# Minibinder mutations against a DUF2007 domain-containing protein

The target is a DUF2007 domain-containing protein from Brevibacillus fortis.

Target sequence: MGCRWMWIKWVTVHESYGLPRIVQEYRSYLEMKGISVRLLFRQTKKAGHVYTLQVPLAHEEQAKALLRDFQNTLK

Starting binder: DRAVMEWFAREFMRLMRGFDRMNEEVMRRYDGDAGELGNLIYRLAERMQAAQSEFMRRAGGPDAERVARRLMRDLRREFRRIRRRL

Backbone model:
């Protein structure tokens, strides 16, 4: 019967420090592949501006693999 | 109890959708640099995750309904406090 009404747990798949444009590219890539993405921001004294990409837990491994592939094409 | 579980899941999904709309609005409005407002939103996201986890631990216990109502009340209060700053 499954967990049709189960809520979505969001997990972090990437954090970027002070580089908002690359984080937006990662978000766009994941969204293009059909993955819901949550982008969060926080400001810390130690790390400065921190951008966090989160995806539903169900897509964690897929998202990590896609980001790895995307990063490799940028090399 | 199944009724409590379904109620919490429904209310949490509603809160999550509202949270996502608020976060996207803030990220757009401040061009990705939301300052202290971003910190408050990040903290709320963390508290939503913690509340979800605590409910899952307590859902089979005798006080599941009381815990569910308290968690949701606290989350909605914090959400409204942040929303009013917009």
């Amino acid at each position: 019967m499954g967990c049709r009404w189960m809520w979505i747990k969001w997990v972090t798949v990437h954090e970027s420090y002070g580089l908002p444009r690359i984080v937006q590219e990662y978000r766009s890539y994941l969204e293009m592949k059909g993955i819901s993405v949550r982008l969060l921001f926080r400001q810390t004294k130690k790390a400065g501006h921190v951008y966090t990409l989160q995806v539903p837990l169900a897509h964690e491994e897929q998202a990590k693999a896609l980001l790895r592939d995307f990063q490799n094409t940028l090399k | 109890d199944r009724a409590v579980m379904e109620w919490f899941a429904r209310e949490f999904m509603r809160l999550m959708r509202g949270f996502d709309r608020m976060n996207e609005e803030v990220m757009r409005r401040y061009d990705g640099d939301a300052g202290e407002l971003g910190n408050l939103i990040y903290r709320l996201a963390e508290r939503m995750q913690a509340a979800q986890s605590e409910f899952m631990r307590r859902a089979g216990g005798p006080d599941a309904e009381r815990v569910a109502r308290r968690l949701m009340r606290d989350l909605r209060r914090e959400f409204r406090r942040i929303r009013r700053r917009l």

All structures and binding effects here are computed rather than measured, and may be mistaken.

## The two binder helices and the target strands

With D20->Y + N39->L, predicted binding comes out far weaker than for the baseline, which is the starting binder. In helix 1, D20 forms a salt bridge with target R38, and in helix 2, N39 hydrogen-bonds to the backbone of target Q43. Tyrosine lacks the charge and leucine the polar group, so either loss could explain why the candidate has no reliable docked model.

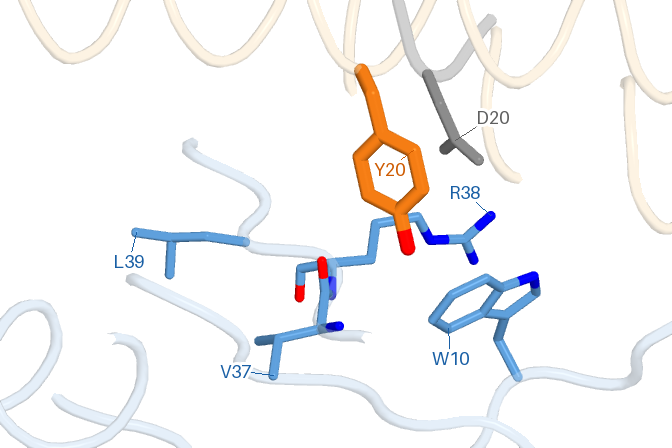
D20->Y near target W10, V37, R38 and L39, with the old side chain gray, the new one orange and target residues blue. Dashes in these pictures mark polar contacts in a single prediction; a bond that most other predictions lack is treated as absent in the text.

F19->G + A34->E + Y42->Q yields a binder expected to grip the target much less firmly than the baseline. Binder F19 and Y42 flank target L40, and loop residue A34 touches target F41. The candidate's placement is uncertain, but removing both rings and putting a charge beside F41 plausibly strips away nonpolar contact.

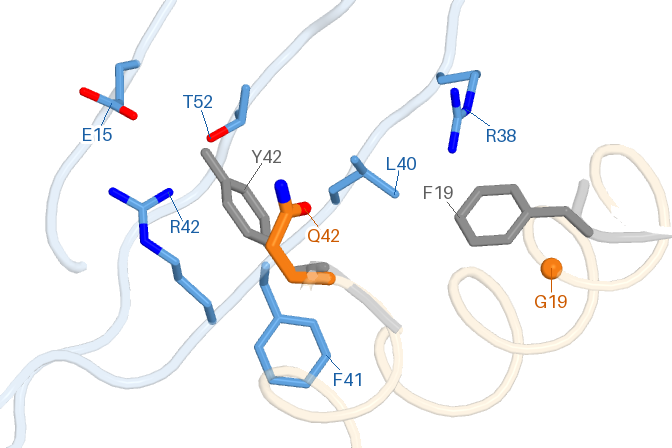
Y42->Q and F19->G with target R38, L40, F41 and R42.

With R2->K + F19->Y + Q52->Y, the candidate likely ranks far below the baseline in modelled binding. Binder R2 has no lasting target contact, F19 rests against target R38 and L40, and Q52 lies against target W7. An added hydroxyl at 19 or a ring at 52 may fit poorly, though no dependable complex is available to tell.

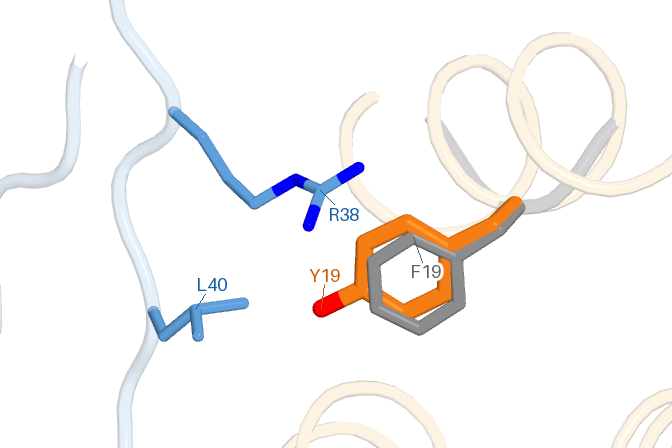
F19->Y, laid onto the baseline pose, beside target R38 and L40.

The predicted affinity of F8->Y + M16->F sinks below the baseline. Neither residue at binder position 8 holds a target contact. M16 reaches target I8 and W10, whereas F16 keeps only W10, and the salt bridge from binder D20 to target R38 disappears. Flexible methionine may suit this spot better than a rigid ring.

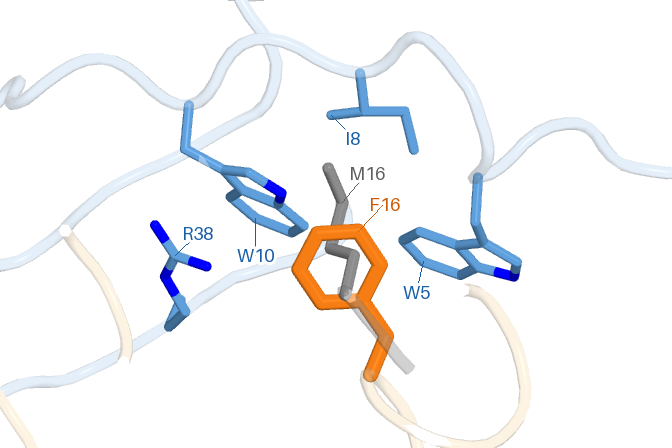
M16->F among target W5, I8, W10 and R38.

If F12->R + F19->Y + D20->S were made, computed binding would probably be severely compromised. Binder F12 has no regular target partner, but the other mutations alter both residues that meet target R38, and serine cannot supply the countercharge. The model finds no convincing arrangement, leaving the individual effects unresolved.

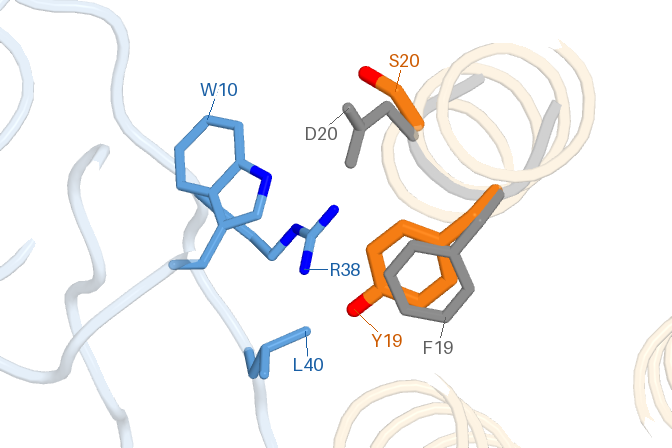
F19->Y and D20->S, overlaid on the baseline pose, with target W10, R38 and L40.

## The end of helix 1 and the connecting loop

Per the model, A9->G + M27->F probably enhances recognition of the target, and this candidate becomes the baseline. Binder M27 touches target L39 and F41; F27 keeps both and adds Q24 and Y51, while binder V26 now meets F41. G9 gives up alanine's contact with target W5, and binder M5 loses target W7. A broad ring nestling among aromatic neighbours is the likelier source of the gain, although the mutations are not tested separately.

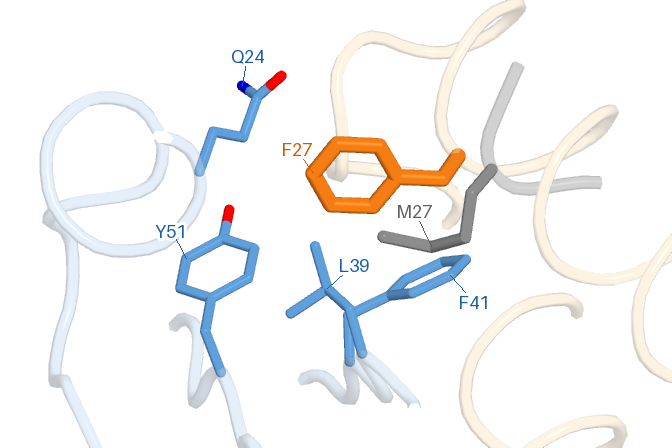
M27->F with target Q24, L39, F41 and Y51.

With E24->D + D33->P + N39->E, modelled binding is much weaker than for the baseline. Binder D24 retains the salt bridge to target R27. P33 trades a hydrogen bond to target H49 for contact with F41 and Y51, and E39 only grazes the target, losing the bond to the Q43 backbone. Binder G32 also loses its backbone hydrogen bond to target Y51, and V26 and F27 shed contacts, suggesting that the loop region sits differently.

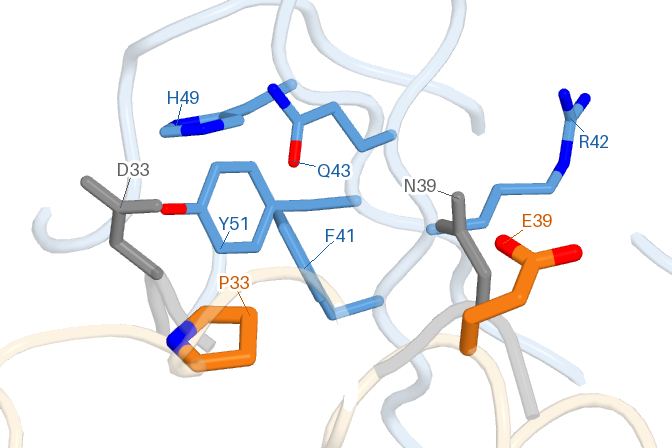
D33->P and N39->E near target F41, R42, Q43, H49 and Y51.

F8->I + V26->I + D33->I gives a binder predicted to hold the target far less firmly than the baseline. Binder F8 touches target W7 in the current baseline, and I8 does not. I26 still meets target F41, as A34 now does, while I33 stays against target H49 without a hydrogen bond. The lost aromatic and polar contacts may both contribute.

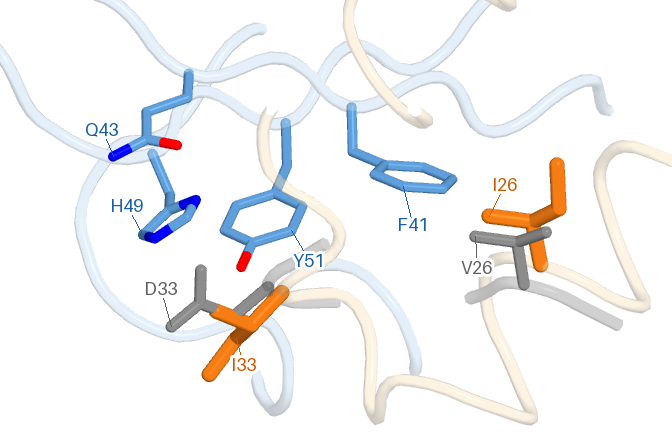
D33->I and V26->I with target F41, Q43, H49 and Y51.

With N23->W + Q52->L, the candidate is expected to rank well below the baseline as a binder. Binder N23 hydrogen-bonds to the backbone of target L39, and Q52 adjoins target W7. No trustworthy complex emerges, but bulky tryptophan is unlikely to reproduce a small amide's close approach to a strand.

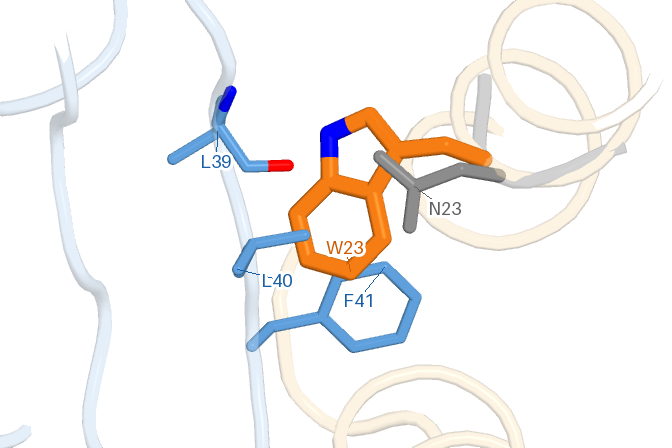
N23->W, superposed on the baseline pose, beside target L39, L40 and F41.

## The flanks of the interface

The computed affinity of V26->A + M56->P stays about level with the baseline, which is retained. Binder A26 still reaches target F41, and A34 gains contact with it. P56 loses methionine's contact with target W7, so that contact appears dispensable, even with a residue that usually disrupts helices.

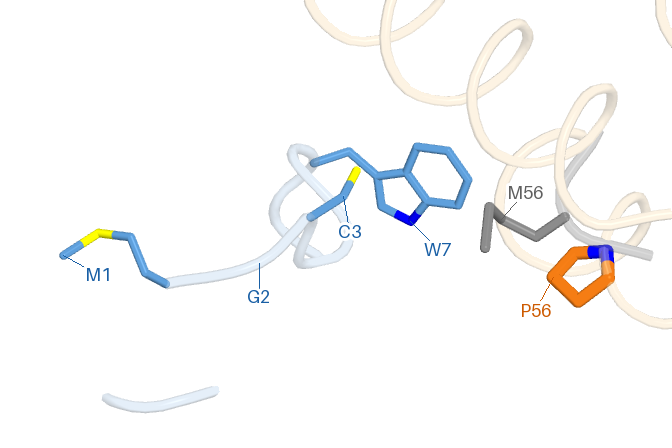
M56->P near target M1, G2, C3 and W7.

If E24->L + G32->A + Q49->L were made, predicted binding would be greatly impaired. Leucines cannot maintain the salt bridge from binder E24 to target R27 or the hydrogen bond from Q49 to the target W10 backbone. Alanine may also strain the loop where G32 bonds to target Y51. These remain inferences, since the candidate cannot be docked with any certainty.

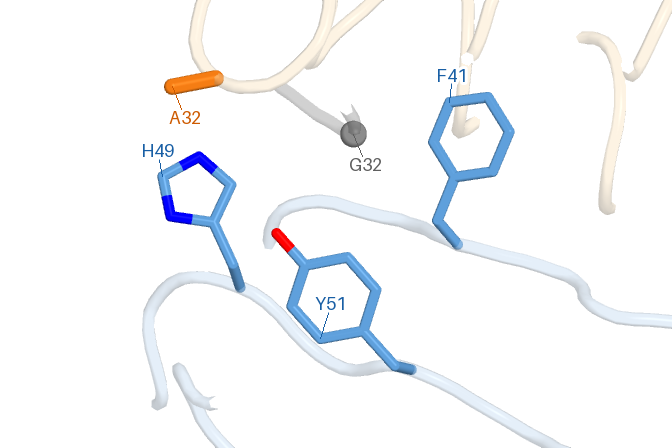
G32->A, placed on the baseline pose, with target F41, H49 and Y51.

Per the model, D1->S + E24->D + V26->A probably strengthens recognition, and all three mutations carry into the new baseline. Binder position 1 stays free of the target, and the shorter D24 keeps the salt bridge to target R27. A26 only brushes target F41, which binder A34 now contacts. These small shifts do not clearly explain the gain.

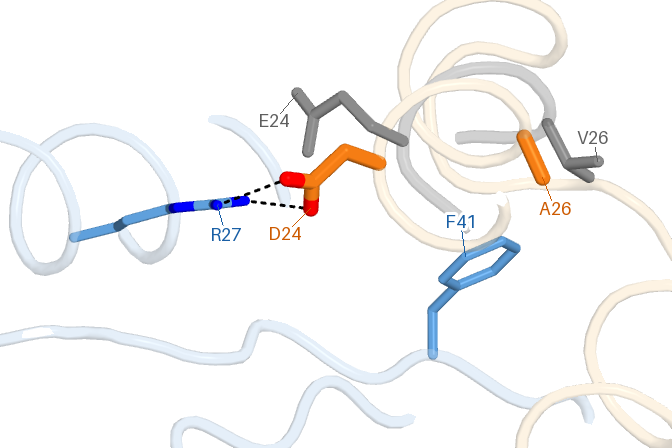
E24->D and V26->A with target R27 and F41.

With F12->H + M56->K + G60->D, predicted binding comes out about equal to the baseline, which stands. Binder positions 12 and 60 have no persistent target contact before or after. K56 lies against target W7 as methionine does, presumably through its aliphatic stem.

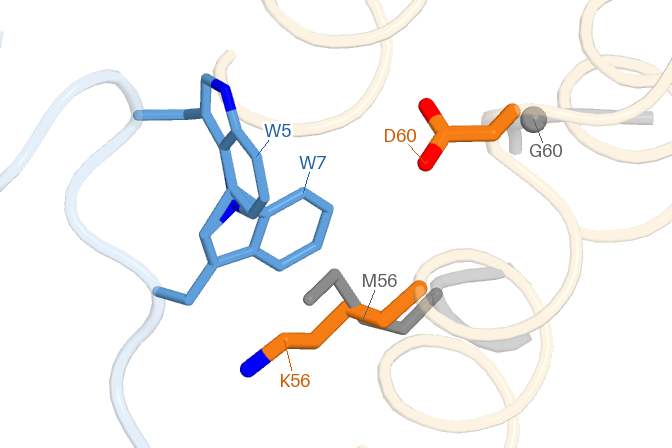
M56->K and G60->D near target W5 and W7.

W7->R + A59->M yields a binder expected to grip about as firmly as the baseline, and it is not carried forward. Neither binder position, one in each helix, engages the target with its old or new residue. A new contact between binder M13 and target M6 brings no evident benefit.

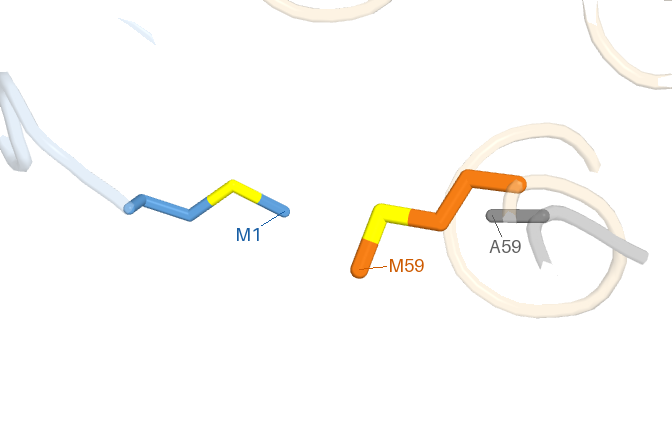
A59->M near target M1.

## Helix 2 along target L40 to Q43

With D24->F + Y42->K + Q52->V, the candidate likely falls far below the baseline in predicted binding. F24 removes the charge that pairs with target R27, and V52 shortens the side chain beside target W7. Binder Y42 covers target L40 and hydrogen-bonds to target R42, where lysine would bring a like charge. Repulsion is plausible, but the bound geometry is unresolved.

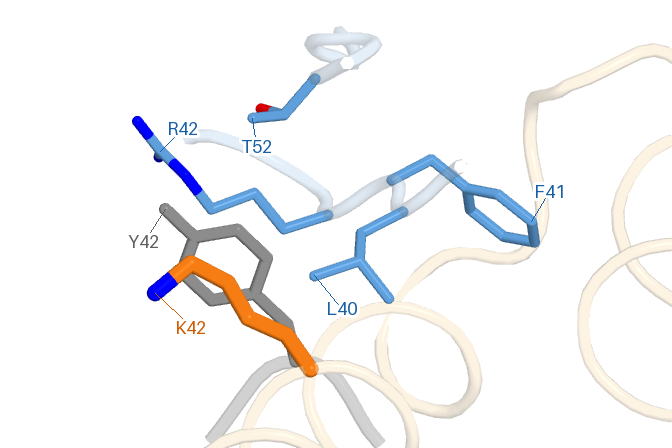
Y42->K with target L40, F41, R42 and T52.

The modelled affinity of D24->E + G38->D drops far below the baseline. Binder E24 preserves the salt bridge to target R27. G38 scarcely reaches target F41, whereas D38 presses against it. Binder F27 loses target L39 and Y51, and G32 loses its bond to Y51. Since earlier baselines accommodate E24, crowding at position 38 is the likelier cause.

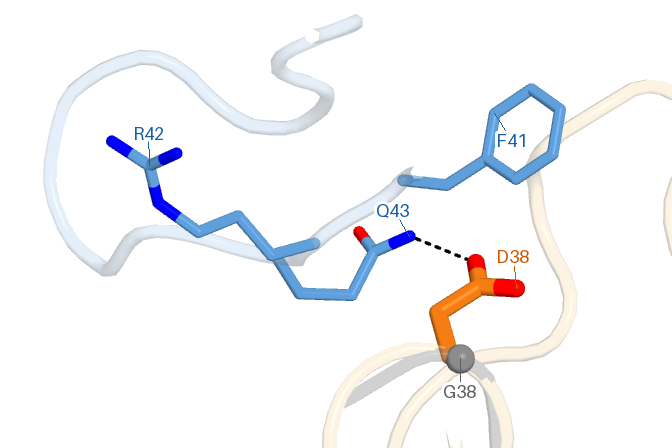
G38->D beside target F41, R42 and Q43.

If A26->T + G38->P were made, computed binding would probably suffer heavily. Both new side chains make fuller contact with target F41, and binder F27 gains target L40 but loses Q24. Binder G32 again loses its bond to target Y51, and D33 leaves target H49. Added bulk around F41 may displace the loop, and proline may also distort helix 2.

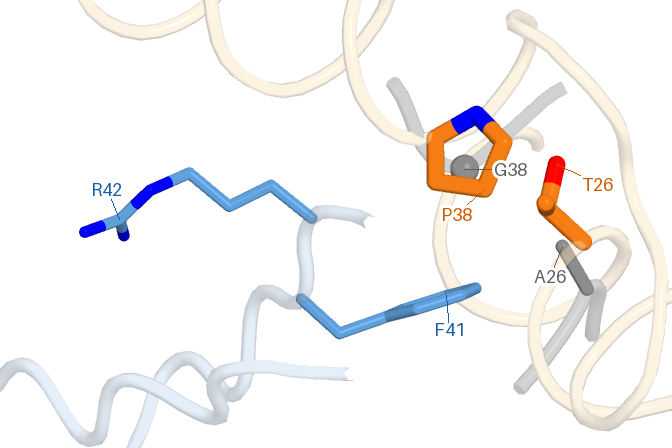
G38->P and A26->T with target F41 and R42.

## What the target favors

The best design overall carries D1->S + A9->G + E24->D + V26->A + M27->F. It is predicted to bind far better than the starting binder, with a confidently modelled interface.

Final binder: SRAVMEWFGREFMRLMRGFDRMNDEAFRRYDGDAGELGNLIYRLAERMQAAQSEFMRRAGGPDAERVARRLMRDLRREFRRIRRRL

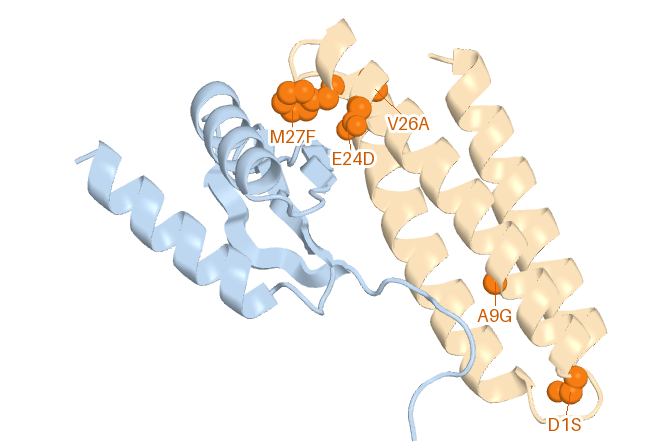
The final complex, with the target pale blue, the binder pale orange and the side chains that differ from the start as orange spheres.

The predictions favor a binder that covers the target strand from R38 to Q43 with aromatic rings: F19 against target R38 and L40, Y42 against L40 and R42, and F27 among Q24, L39, F41 and Y51. Flexible M16 suits target W10. Acidic residues at binder positions 20 and 24 pair with target R38 and R27, and the amides of N23 and N39 bond to the target backbone. Binder G32 and D33 hold the loop against target Y51 and H49, while Q49 and Q52 meet target K9 and W7.

Around target F41, the models favor small residues at binder positions 26, 34 and especially 38. They disfavor removing the aromatic rings, replacing the polar anchors with hydrophobic residues, or adding bulk that displaces the loop. Binder positions 7, 56, 59 and 60 appear tolerant. Because every candidate combines mutations, each single-position preference remains an inference.